# Minibinder mutations against a bacterial ACP phosphodiesterase

Target, ACP phosphodiesterase: MNFLGHARLSLAGSDNFLFGNLIADGVRGSDLSDWSPEVEAGIRFHRRCDAVIDAHPETRWLLTQVPPSSRRVAGIALDMIWDHLLAAEMHDDDIERLYRLLAREEVPSRLSSLIEWIQVRDALRRYRELEFTLATIASIGERMTARRRLRQTSDTCQTSDTCKPSDSRNGRHTHRVGSLDAGANPLADMTPWLADNRAMLEDSFARLWPDMLALRQPPAI

Starting binder: VSFFDANFAFSIYASYMERELERILRENGGDPAARRVYRAFLKFVDNGMNEDYFDEFEDLYDELV

This is the structural model for those sequences.
């Protein structure tokens, strides 16, 4: 799960707890003493939620069901599908609260481009649109593949002493052509599978989401 | 093509991969190959998501299977 999943588990918290939860992916390491106690608690709660969902039997089972060629990156797509399923249930006042928190100056610089994109595209609302969610997944994959295409083009003459084309017998040529070709986009390739398996994904989410809801704090009154 | 910049895509990817690599290290503790992959990943992230470090990390990760 991404912004909406993590937010949904933290909406009853203070603004600082929710802020810490939203920015946690931009914060590294176990020393969080530069953050306020409530922001730190939000960051730690985000990390706990990720540990629980990643280890969840439904998540592990779904990773066996995805196209094998996409399995390495499938978790990115699953996280976004969960946000898609939650987006229709998000109240507008809660979305506006998230946008206000994401506009804070304390947001880690590592997240700036992602947060700007989310705000400009109104992604927290548009995730309710399956086509927007699938297009976003495919676009992430395209940026990844564009890097490989540029690298493979520049390597054609510089990977060998003799500048010979594609002789794989010599010195274990480590070019990635054999496992992922220059045109491969495993995230975009996964998008038809996500659309075709919507009902299975909804059923799996219905089984895992109560276990995520059970993580919520604060305690009952 | 029309993303704000490449850092949007790398940001989502890096967040997921960091979680996944930490899991792999926990499950395969002491494996030098898994440690090399994780160090290459941190080098990529810690150097402004530099493209050459991304390529190095990806090559090592593909070998880890």
């Amino acid at each position: 799960m991404n912004f909406l999943g993590h937010a949904r588990l933290s909406l009853a918290g203070s603004d600082n707890f929710l802020f810490g939860n939203l920015i946690a992916d931009g914060v590294r390491g176990s020393d969080l003493s530069d953050w306020s106690p409530e922001v730190e608690a939000g960051i730690r709660f985000h990390r706990r939620c990720d540990a629980v969902i990643d280890a969840h039997p439904e998540t592990r089972w779904l990773l066996t069901q995805v196209p094998p060629s996409s399995r390495r990156v499938a978790g990115i797509a699953l996280d976004m599908i969960w946000d898609h399923l939650l987006a229709a249930e998000m109240h507008d006042d809660d979305i506006e609260r998230l946008y206000r928190l994401l506009a804070r100056e304390e947001v880690p610089s590592r997240l700036s481009s992602l947060i700007e994109w989310i705000q400009v595209r109104d992604a927290l609302r548009r995730y309710r649109e399956l086509e927007f969610t699938l297009a976003t997944i495919a676009s992430i994959g395209e940026r990844m593949t564009a890097r490989r295409r540029l690298r493979q083009t520049s390597d054609t003459c510089q990977t060998s002493d003799t500048c010979k084309p594609s002789d794989s017998r010599n010195g274990r040529h480590t070019h990635r052509v054999g496992s992922l070709d220059a045109g491969a986009n495993p995230l975009a390739d996964m998008t038809p599978w996500l659309a075709d398996n919507r009902a299975m994904l909804e059923d799996s989410f219905a089984r895992l989401w109560p276990d995520m809801l059970a993580l919520r704090q604060p305690p009952a009154i | 093509v029309s993303f704000f910049d490449a850092n949007f895509a790398f940001s989502i990817y890096a967040s997921y991969m960091e979680r996944e690599l930490e899991r792999i290290l926990r499950e395969n503790g002491g494996d030098p190959a898994a440690r090399r992959v994780y160090r290459a990943f941190l080098k990529f992230v810690d150097n402004g998501m530099n493209e050459d470090y991304f390529d190095e990390f990806e090559d090592l990760y593909d070998e880890l299977v």

All structures and binding outcomes here were computed, not measured.

## Helix 1 and its neighbors

In trial 1, F3→L/A14→E rendered the binder neither more nor less potent in the prediction. The binder lost F3's packing against target S139, while its new E14 formed salt bridges with target R28 and R110. Loss and gain may have offset each other. The starting design remained the baseline.

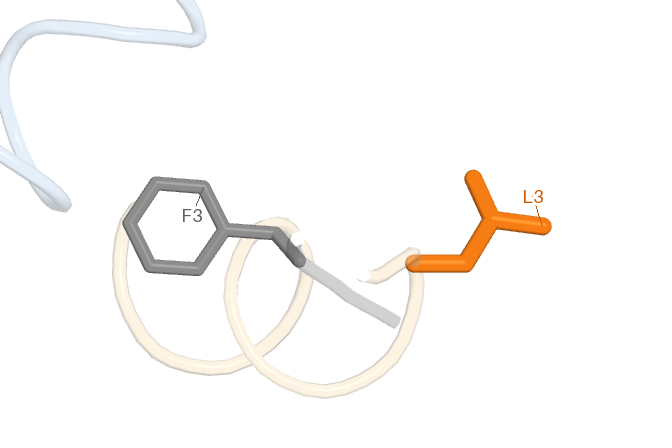
F3→L with the old binder laid onto the new pose, old side chain gray and new orange; target residues, blue in the close-ups, are too distant to appear here. Only one of the repeated predictions is pictured each time, with dashes for its possible hydrogen bonds; some don't hold up in repeat predictions, and the text doesn't count them.

Trial 2, Y16→S/R19→Y/D46→W, was predicted to be strongly destabilizing for binding, and no reliable complex emerged. Binder Y16 had rested on target G75 and I76, binder R19 had paired with the target's acidic D50, D54 and D79, and binder D46 with target R28. Removing both charges and an aromatic ring probably cost too much at once.

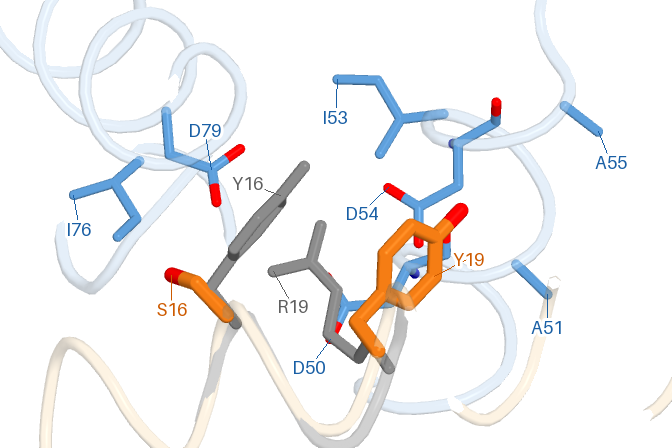
R19→Y and Y16→S, laid onto the earlier pose, near target D50, D54, I76 and D79.

In trial 3, I judged Y13→W/R19→Y/E63→T a heavy loser for predicted binding. The binder could not be placed with confidence. Its E63 had held no lasting target contact, so suspicion fell on Y13, which had packed against target M144, and on R19, whose positive charge tyrosine could not replace.

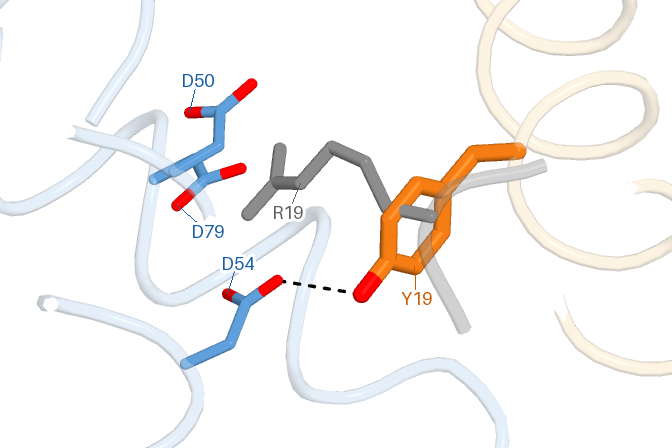
R19→Y beside target D50, D54 and D79.

For F4→V/I12→G/A14→L, in trial 4, predicted binding was far lower, again without a dependable pose. Binder F4 had covered target W117 and V120, and binder I12 had met target L114 and I140, whereas A14 had only grazed target R110. The smaller side chains likely left this hydrophobic surface poorly covered, and glycine can also loosen a helix.

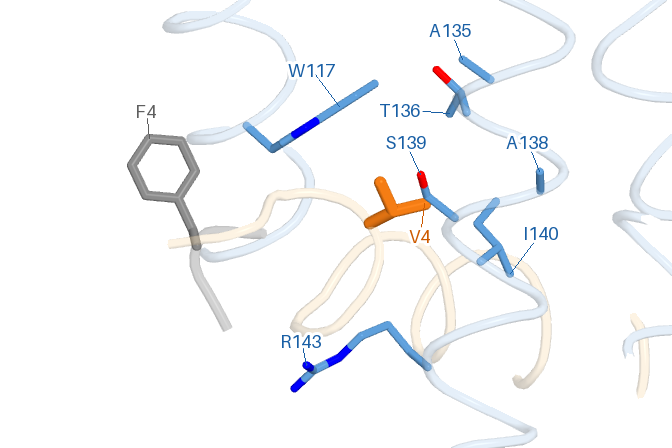
F4→V, laid onto the earlier pose, with target W117, T136, S139, I140 and R143.

In trial 5, I12→D/E51→G made the binder much less potent in the model, leaving its placement uncertain. Aspartate put a charge where binder I12 had touched target L114 and I140, and burying a carboxylate against nonpolar groups is costly. Glycine also removed the side chain that linked binder E51, on helix 3, to target R147.

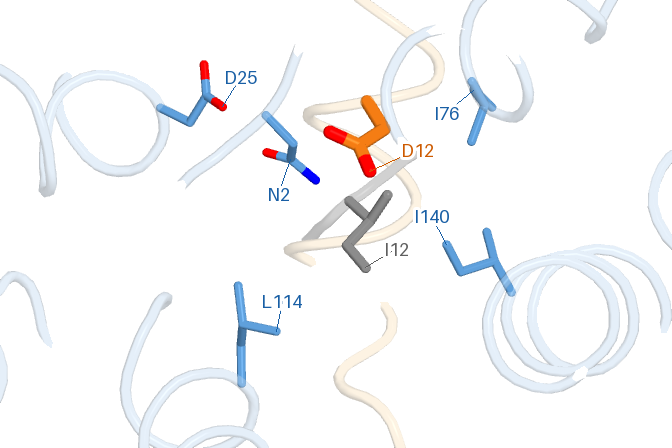
I12→D among target N2, D25, I76, L114 and I140.

The computed verdict on trial 6, A9→Y/Y16→W, was destabilizing for binding. Both larger residues kept the old contacts and reached further, binder Y9 to target M144 and binder W16 to target R72. However, binder F54 lost its own contact with M144, suggesting that the added bulk displaced existing packing.

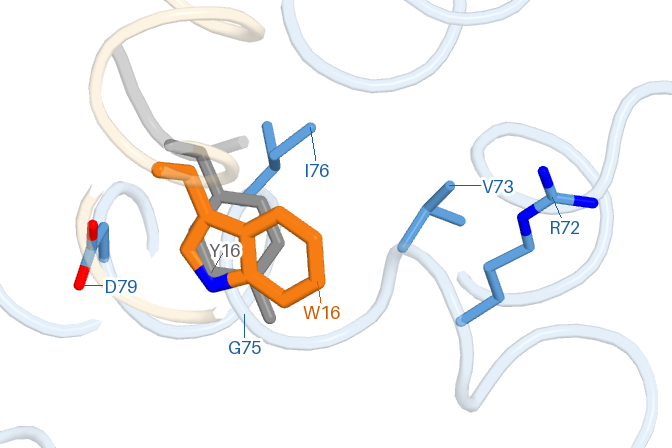
Y16→W beside target R72, V73, G75, I76 and D79.

## Around target M144 and the acidic cluster

I counted Y13→W/R19→I, trial 7, as a severe loser for modeled binding. No trustworthy pose was found. Isoleucine at binder position 19 could not form arginine's salt bridges with target D50, D54 and D79. As in trial 3, though, tryptophan had also replaced the tyrosine against target M144, so the causes could not be separated.

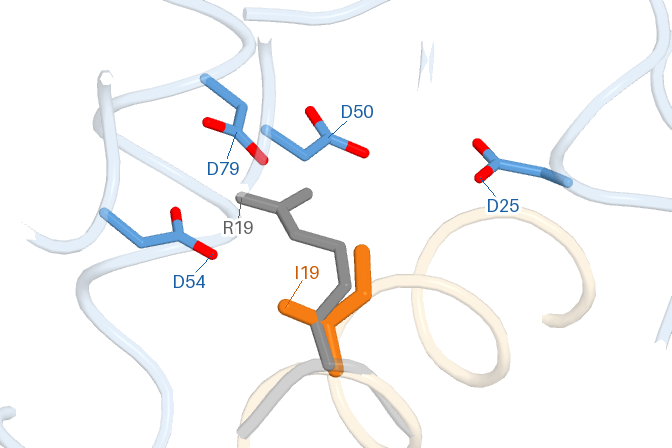
R19→I, laid onto the earlier pose, facing target D25, D50, D54 and D79.

For Y13→N/F54→M, in trial 8, expected binding was much lower, and the complex was too uncertain to interpret. Binder Y13 and F54 had both lain against target M144, with F54 also touching target R147. Methionine sulfur packs well against aromatic rings, which a small amide and a flexible chain probably imitated poorly.

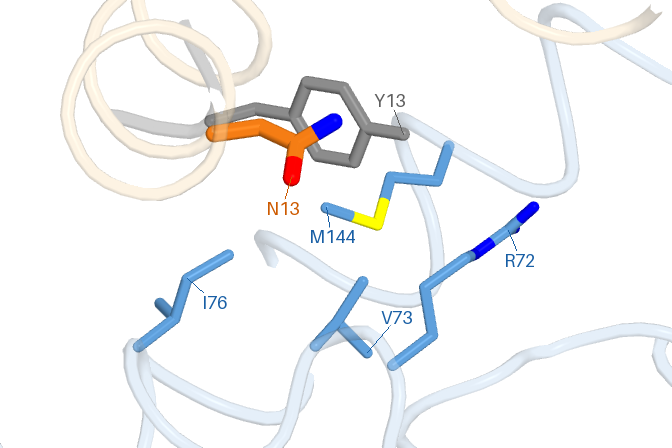
Y13→N near target R72, V73, I76 and M144.

In trial 9, Y13→Q/F54→H left the binder far less potent by prediction, with no credible placement. Glutamine was longer than asparagine and histidine kept a ring, but both were polar. The result again suggested that target M144 needed nonpolar cover. The baseline was still the starting design.

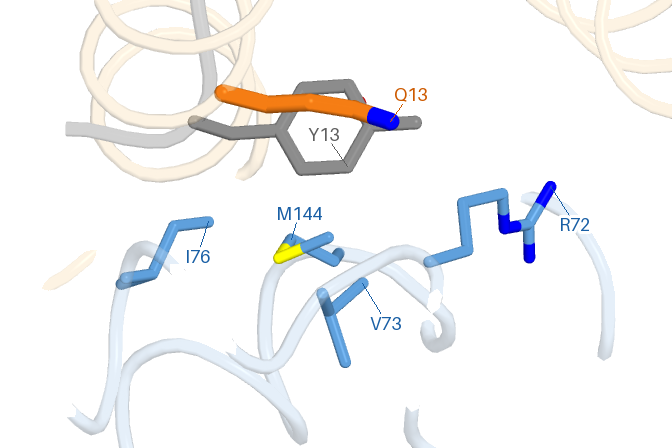
Y13→Q near target R72, V73, I76 and M144.

## The W117 surface and the middle of helix 1

Trial 10, F4→L/L42→Y, was predicted to be stabilizing for binding. Binder L4 packed against target E116, where F4 had touched W117 and V120. On helix 2, binder Y42 kept leucine's contact with target R28, and binder V45 gained one with target R110. An aromatic face can suit arginine's flat guanidinium group, but neither mutation was tested alone. Both were carried into the new baseline.

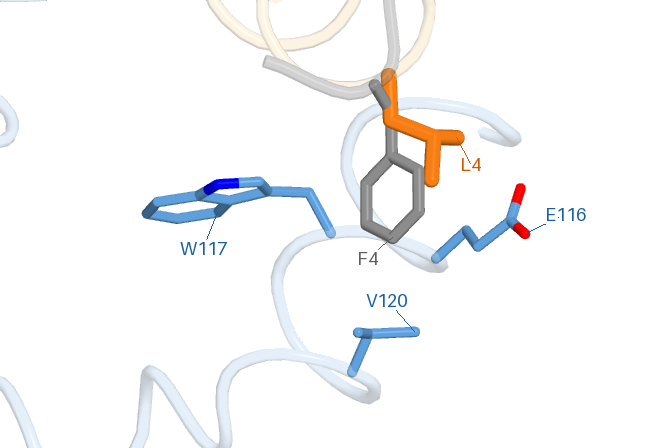
F4→L beside target E116, W117 and V120.

In trial 11, I rated F8→M/Y16→G/D59→K a loser for predicted binding. Binder M8 kept target W117 and T136 but exchanged L114 for I140. Binder G16 lost target G75 and only brushed I76, and the charge reversal at binder position 59 broke a salt bridge with target R151. The binder's F10, V45 and D52 also lost contacts with target arginines, suggesting a broadly loosened interface.

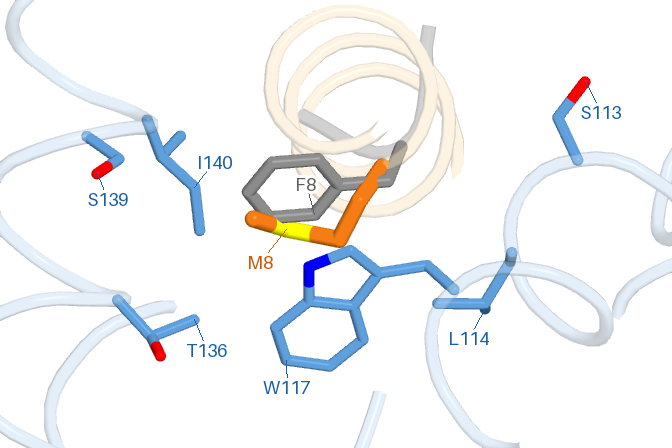
F8→M among target L114, W117, T136 and I140.

For A6→L/Y16→K, in trial 12, computed binding was far lower. Binder L6 kept its packing on target R143 and added a backbone hydrogen bond. Binder K16 gave up target G75, retained I76, and gained a salt bridge with D79 and a hydrogen bond with N2. These contacts did not explain so large a drop, although stripping water from a lysine where tyrosine had sat may have been costly.

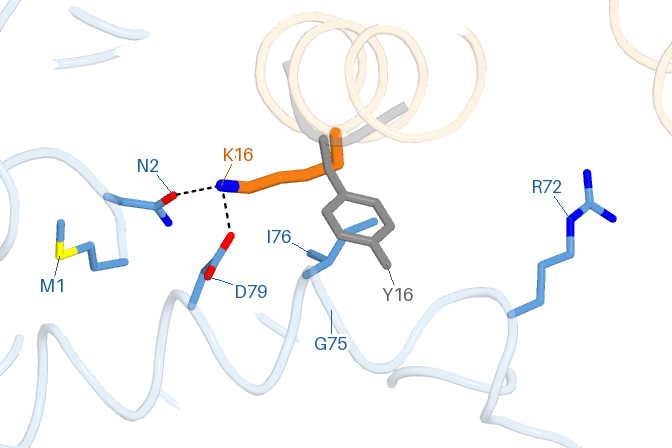
Y16→K near target N2, R72, G75, I76 and D79.

## Around target R143 and R110

In trial 13, A6→Q/F10→Y/E51→D rendered the binder more potent in the prediction. Binder Q6 made a backbone hydrogen bond with target R143 in place of alanine's packing, while binder Y10 stayed on R143 and left target M144. The shorter binder D51 kept its salt bridge with R143 but only packed against target R147. Binder S15 also gained a hydrogen bond with target D25. Polar partners plausibly suited this charged surface, and all three mutations joined the baseline.

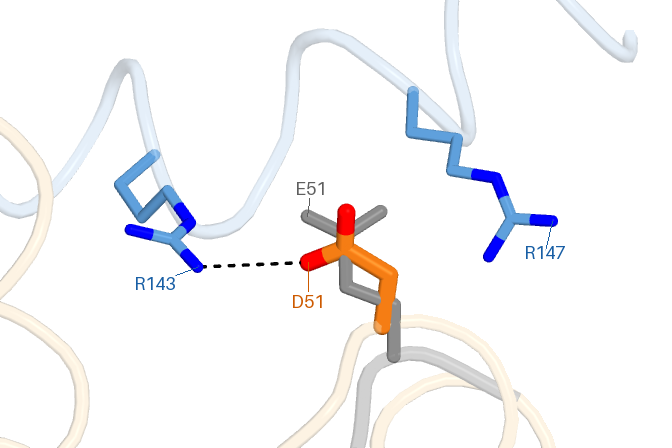
E51→D beside target R143 and R147.

The modeled verdict on trial 14, Q6→A/Y10→F/Y42→L, was destabilizing for binding. These reversions kept packing against target R143 and R28, but the hydrogen bonds from binder position 6 to R143 and from binder D5 to target W117 disappeared. Binder R23 also approached the like-charged target R60, although binder D51 gained a salt bridge with target R147. Q6, Y10 and Y42 therefore seemed useful as a group, and they stayed.

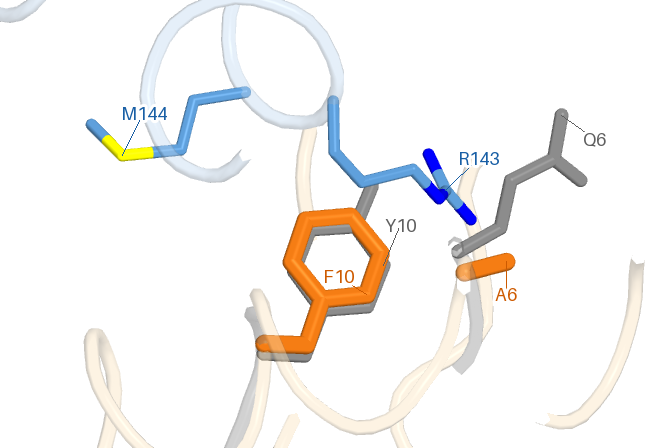
Y10→F and Q6→A near target R143 and M144.

I called S2→L/E18→R, trial 15, a loser for expected binding. Binder position 2 had no persistent target contact before or after. Binder R18 replaced glutamate's salt bridge to target R110 with bridges to target D25 and D50. Meanwhile, binder L4, D5 and F8 lost target V120, W117 and I140, respectively, and binder R23 again neared target R60. The new pairing may have shifted helix 1 at the expense of its packing.

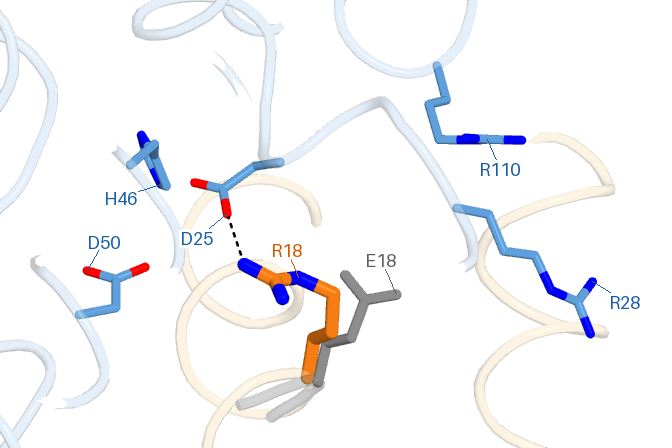
E18→R among target D25, R28, H46, D50 and R110.

For Y13→H/E18→W/F54→I, in trial 16, predicted binding was much lower, and no convincing complex formed. The mutations replaced both binder rings that had covered target M144 and removed the charge with which binder E18 had paired with target R110. Any of these losses could have contributed.

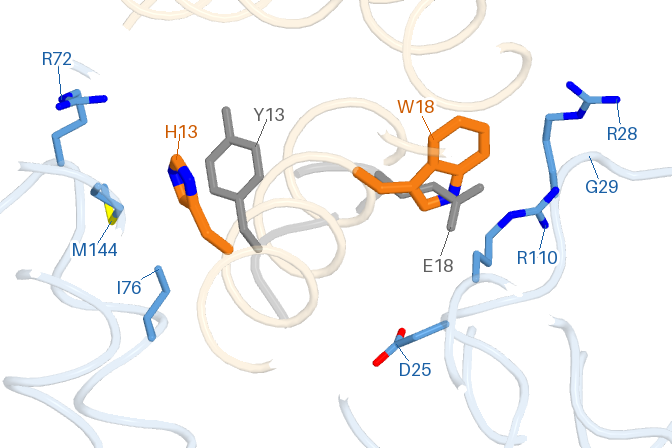
Y13→H and E18→W with target D25, R28, R72, I76, R110 and M144.

## The complete interface

The best design was the baseline from trial 13, carrying F4→L/A6→Q/F10→Y/L42→Y/E51→D. It was predicted to bind far better than the start, with a confidently modeled interface.

Final binder: VSFLDQNFAYSIYASYMERELERILRENGGDPAARRVYRAFYKFVDNGMNDDYFDEFEDLYDELV

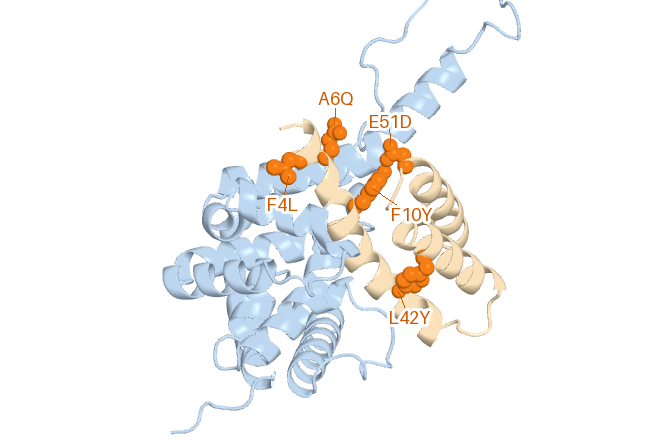
The final complex, with the target pale blue, the binder pale orange and the side chains that differ from the start as orange spheres.

The predictions favored a nonpolar face on binder helix 1, with L4, F8, A9 and I12 covering target W117, V120, L114 and I140. They also favored keeping the binder's aromatic Y13 and F54 against target M144, and Y16 against target G75 and I76.

Around this core, the favored charges complemented the target: binder R19 faced D50, D54 and D79, binder E18 faced R110, and binder D46 faced R28. Acidic residues at binder positions 51, 52, 55, 58, 59 and 62 lined target R143, R147, R148 and R72. Binder Q6 and Y10 beside target R143, and Y42 beside target R28, were favored together.

Because mutations always came in groups, these preferences remained inferences. The predictions argued against glycine or charge at binder positions 12 and 16, extra bulk at 9 and 16 together, replacing the rings at 13 and 54, and removing or reversing the charges at 18 and 19. They did not favor new salt bridges that came at the cost of existing packing.